Student: Which surface does this nanobody cover on its target, a LuxR family bacterial regulatory protein from Bacteroidaceae?

The target sequence, possibly a single domain: MQSKDIPTKREQDVLQAVAKGLNTHEIAHLLGISENTVETFRKKLLSKFGAKNAIDLVVKAVSQGWVSVQ

The starting nanobody: QVQLQESGGGLVQPGGSLRLSCAASGSTSSFYRMGWYRQAPGKQRELVAAITSFGVELYADSVKGRFTISRDNAKNTVYLQMNSLKPEDTAVYYCTARGPDGLSDYWGQGTQVTVSS

Tutor: It covers a patch of helices and loops. Target V18, A54, I55, V58 and V69 offer a hydrophobic surface, beside the G21 to N23 loop and the charged E26 and R42. Numbering is sequential along each chain, with no antibody scheme. All structures and binding effects here are computed, not measured. We compare each mutant with the reference, the best design so far.

Student: Before I put T52→R on the order sheet, does it hurt binding?

Tutor: Yes, predicted binding suffers badly. Binder T52, in CDR2, only grazes target A19, K20 and G21, and with arginine no reliable pose emerges. A long, positive side chain probably fits poorly so near that backbone and lysine.

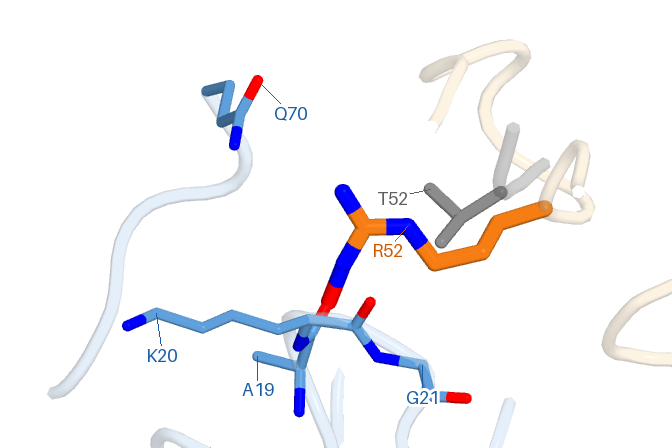
T52→R near target A19, K20 and G21, with the old side chain gray, the new one orange and target residues blue. Dashes in these pictures mark polar contacts in a single prediction; the discussion ignores those that don't recur across predictions.

Student: What happens when the binder carries F54→W?

Tutor: Predicted binding improves, and this becomes the reference. In CDR2, phenylalanine lies against target V58, V59 and V69. Tryptophan keeps V58 and V69, trades V59 for A19 and I55, and hydrogen-bonds to the A19 backbone. Its larger ring and NH donor seem to suit a greasy patch with an available carbonyl. Elsewhere, binder Y32 gains a hydrogen bond to target L22, while binder Y37 and R98 lose theirs to target E26 and G21.

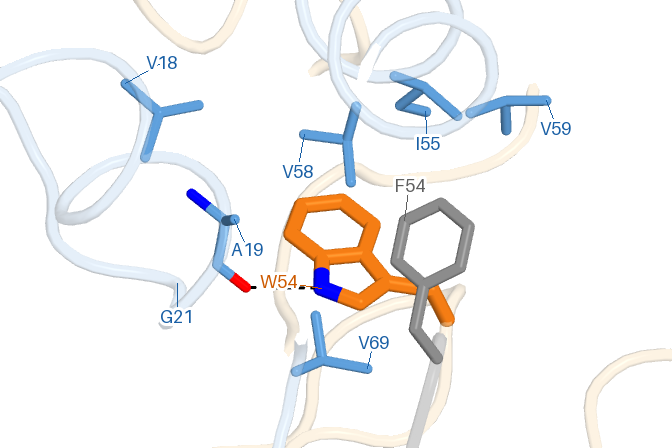
F54→W among target A19, I55, V58, V59 and V69.

Student: Would W54→Q help or hurt?

Tutor: Hurt, severely, in the prediction, leaving no dependable pose. Glutamine can also donate a hydrogen bond, but it probably cannot replace the ring's broad cover of target A19, I55, V58 and V69.

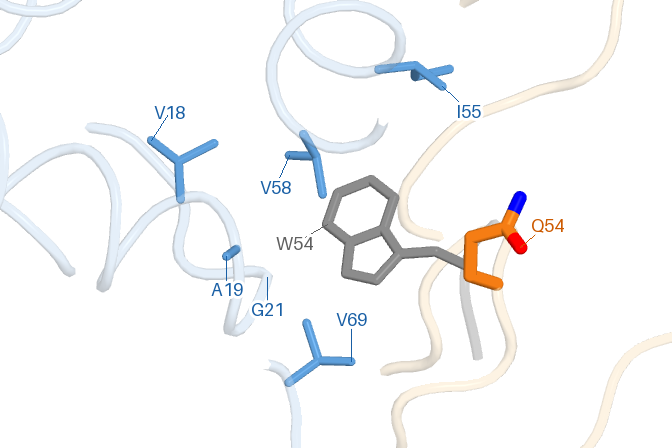
W54→Q, laid onto the reference's pose, near target A19, I55, V58 and V69.

Student: Is F31→T a risk to binding?

Tutor: Yes, the predicted loss is large. Binder F31 only brushes target I55, yet the threonine mutant finds no convincing placement. So light a contact doesn't explain that; perhaps the ring supports the shape of CDR1.

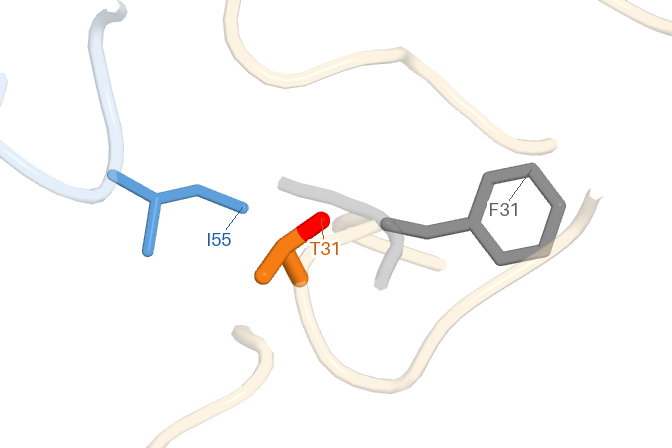
F31→T, laid onto the reference's pose, beside target I55.

Student: What happens with R33→K and R98→S together?

Tutor: Predicted binding deteriorates. In CDR1, lysine keeps arginine's hydrogen bond to the target G21 backbone and its salt bridge with E26, and also rests against G21. In CDR3, serine gives up arginine's contact with target N23. Either edit could be responsible.

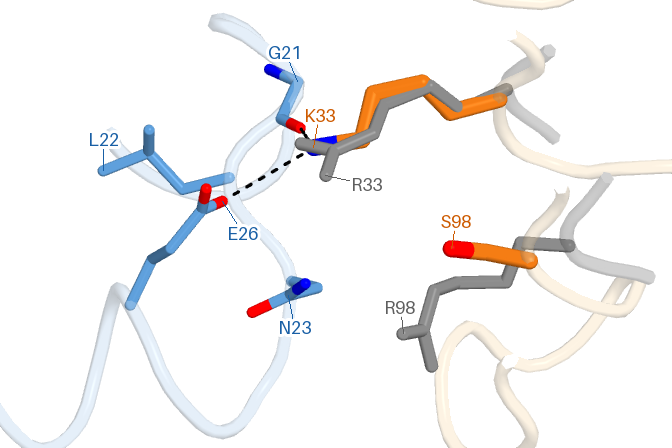
R33→K and R98→S near target G21, N23 and E26.

Student: Would L58→Q help or hurt?

Tutor: Hurt, as modelled. This CDR2 leucine sits against target G21 and L22, whereas glutamine makes no lasting contact. Binder P100 also loses its hold on target A54 and I55. Binder R98 regains polar bonds to target G21 and E26, but apparently these don't make up for the lost fit.

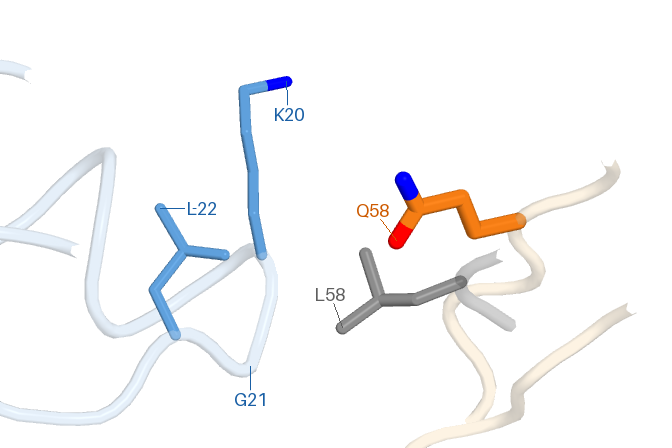
L58→Q near target K20, G21 and L22.

Student: Before I order P100→R with G102→L, do they hurt binding?

Tutor: Yes, heavily, and the predicted pose becomes unreliable. In CDR3, P100 rests on target I55 and makes a backbone-to-backbone hydrogen bond with A54, while G102 skims target R42 and A54. Losing proline's rigidity may disrupt the loop, but the edits aren't separated.

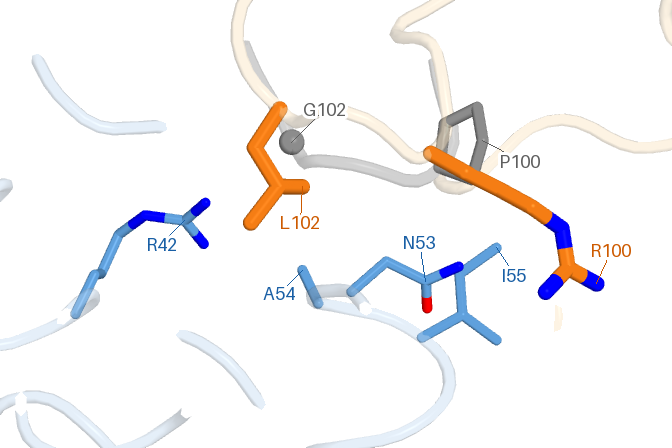
P100→R and G102→L, laid onto the reference's pose, near target R42, A54 and I55.

Student: What happens when the binder carries F31→T and R33→L?

Tutor: Predicted binding falls sharply, with no trustworthy pose. Leucine cannot reproduce the polar bonds from binder R33 to target G21 and E26. However, F31→T, beside target I55, is this damaging alone, so we learn little about position 33.

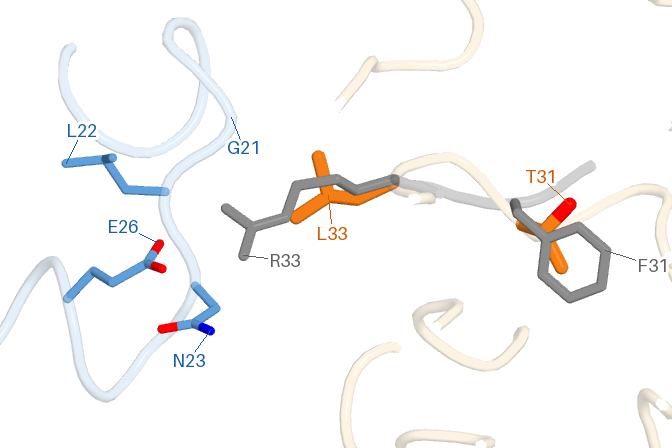
F31→T and R33→L, laid onto the reference's pose, with target G21, N23 and E26.

Student: Would R33→K with R98→M help or hurt?

Tutor: Hurt, by prediction. Lysine preserves the bonds to target G21 and E26, and methionine takes over the contact with target N23, so the contacts don't explain it. Both weaker mutants containing K33 hint that arginine fits better, though lysine is never tested alone.

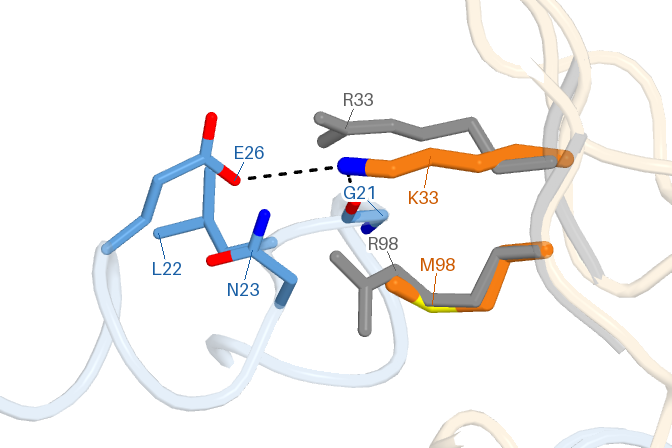
R33→K and R98→M near target G21, N23 and E26.

Student: Does R98→Q alone harm binding?

Tutor: No, it is actually predicted to help, and it becomes the reference. Glutamine touches target N23 more lightly than arginine does. Meanwhile binder R33 settles against N23, framework Y37 recovers its hydrogen bond to target E26, and binder L103 meets target E39. A shorter, neutral side chain may give these neighbours room.

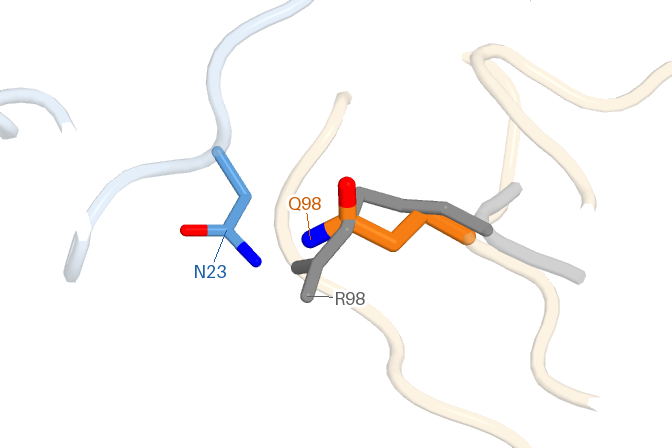
R98→Q beside target N23.

Student: What happens with Y32→W and R33→Y?

Tutor: Modelled binding deteriorates greatly, and no pose is credible. Binder Y32 hydrogen-bonds to the backbone of target V18 and L22 while nestling against V18 and A54. Tryptophan lacks its hydroxyl, and tyrosine at 33 lacks the charge to pair with target E26. Either loss could matter.

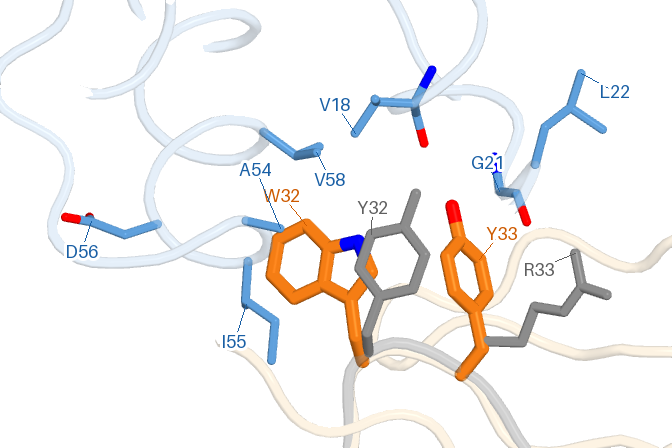
Y32→W and R33→Y, laid onto the reference's pose, near target V18, G21, L22 and A54.

Student: Would L103→I help or hurt?

Tutor: Neither, really, in the prediction, so the reference stays. Both isomers lean on target E39 from CDR3, suggesting that their branching matters little here. Binder V56 loses contact with target V69 at no evident cost.

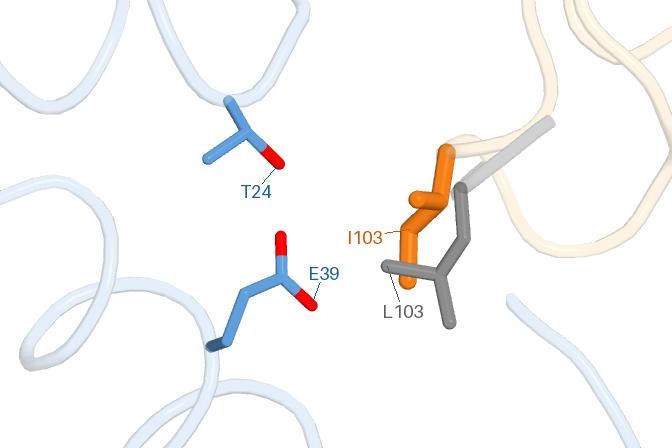
L103→I near target T24 and E39.

Student: Before I order Q98→R with P100→L, do they hurt binding?

Tutor: Yes, predicted binding suffers greatly, and the pose is uncertain. Binder Q98 merely grazes target N23, but P100 sits against target N53 and I55, with backbone hydrogen bonds to A54 and I55. Earlier designs tolerate arginine at 98, which makes losing the proline the likelier cause.

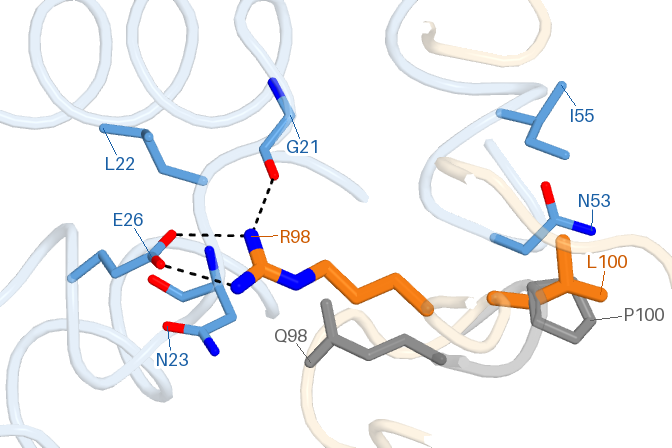
Q98→R and P100→L, laid onto the reference's pose, near target N23, N53 and I55.

Student: What happens when the binder carries D101→E?

Tutor: Predicted binding stays about level, and the reference is unchanged. This CDR3 residue keeps its backbone hydrogen bond to target R42 and adds contact with N53. That may be offset by binder R33 leaving target N23 and binder P100 losing its hydrogen bond to target I55.

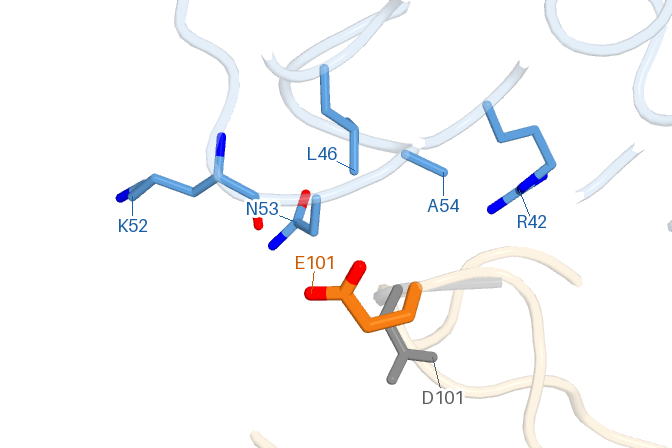
D101→E near target R42, K52 and N53.

Student: Would S30→Y help or hurt?

Tutor: Hurt, according to the prediction. At this CDR1 position, both serine and tyrosine scarcely reach target I55. The ring adds bulk without new packing, and the contacts don't account for the decline.

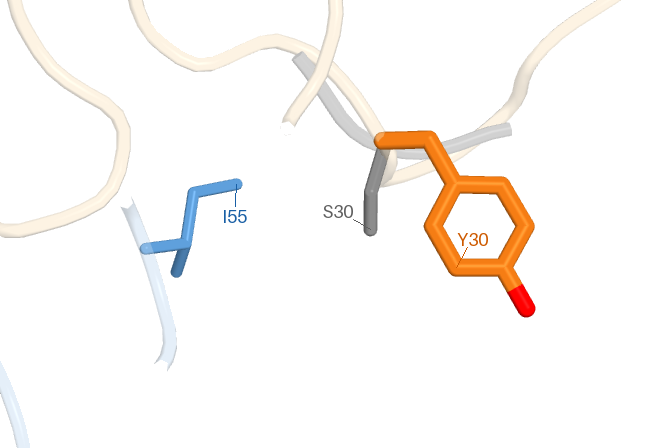
S30→Y beside target I55.

Student: Does S53→L cost any binding?

Tutor: Yes, predicted binding suffers. In CDR2, leucine presses against target I55, which serine only brushes, but binder W54 loses its own contact with I55. Binder R33 and Y37 also lose contacts with target N23 and E26, respectively. The leucine may be displacing a more useful neighbour.

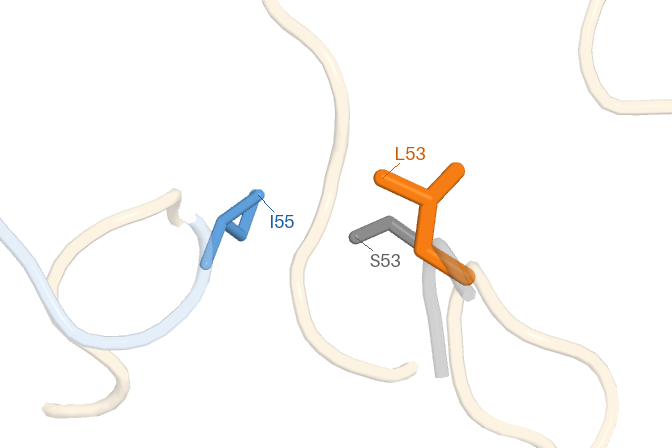
S53→L beside target I55.

Student: What happens with D101→N and G102→M?

Tutor: Predicted binding improves, and both edits enter the reference. Asparagine keeps the backbone hydrogen bond to target R42 and adds contact with N53. Glycine only skims target T24, R42 and A54, whereas methionine lies against V18, N23 and A54, plausibly filling an empty space. The gain comes although binder Y37, P100 and L103 lose links to target E26, I55 and E39, respectively. Neither edit is tested alone, so the credit stays with the pair.

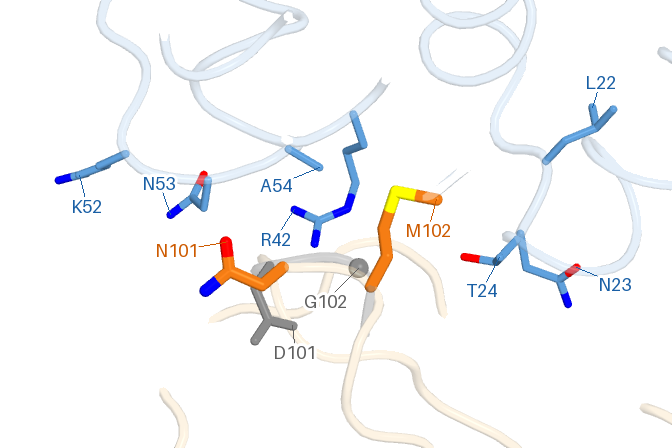
D101→N and G102→M near target N23, R42, N53 and A54.

Student: Would L58→F help or hurt?

Tutor: Hurt, and the predicted loss is large. Phenylalanine contacts target G21 just as leucine does, so the contacts offer no explanation. Since glutamine also does worse, this position may need leucine's shape as well as its hydrophobicity.

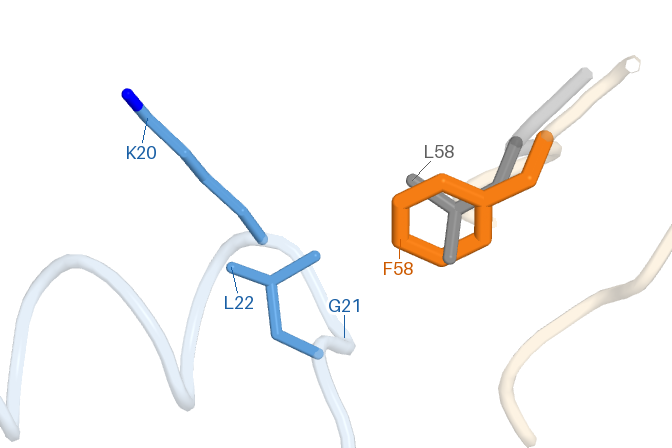
L58→F near target K20, G21 and L22.

Student: Which design is best overall?

Tutor: The one carrying F54→W, R98→Q, D101→N and G102→M. It is predicted to bind far better than the start, with a confidently modelled interface.

Its sequence is: QVQLQESGGGLVQPGGSLRLSCAASGSTSSFYRMGWYRQAPGKQRELVAAITSWGVELYADSVKGRFTISRDNAKNTVYLQMNSLKPEDTAVYYCTAQGPNMLSDYWGQGTQVTVSS

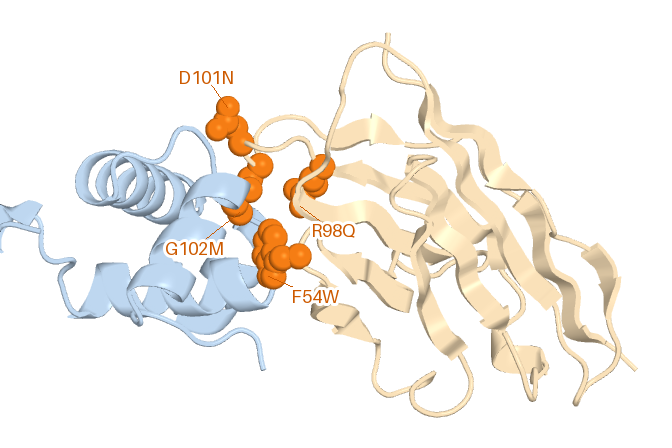
The final complex, with the target pale blue, the binder pale orange and side chains that differ from the start as orange spheres.

Student: So what does this target want from a binder?

Tutor: The predictions favor covering its hydrophobic surface while hydrogen-bonding to its exposed backbone. Binder W54 does both at target A19, I55, V58 and V69, as does binder Y32 around target V18, L22 and A54. Binder R33 supplies a positive charge for target E26, with leucine at 58 against target G21. In CDR3, they favor neutral glutamine at 98, rigid proline at 100 against target N53 and I55, and the N101 and M102 pair reaching target R42, V18 and A54.

They disfavor the bulkier residues tried at binder positions 30, 52 and 53, glutamine at 54, and replacing F31 or L58. Every mutant lacking R33 or P100 also fares worse, though always alongside another edit. An added contact seems most useful when it leaves the main anchors in place.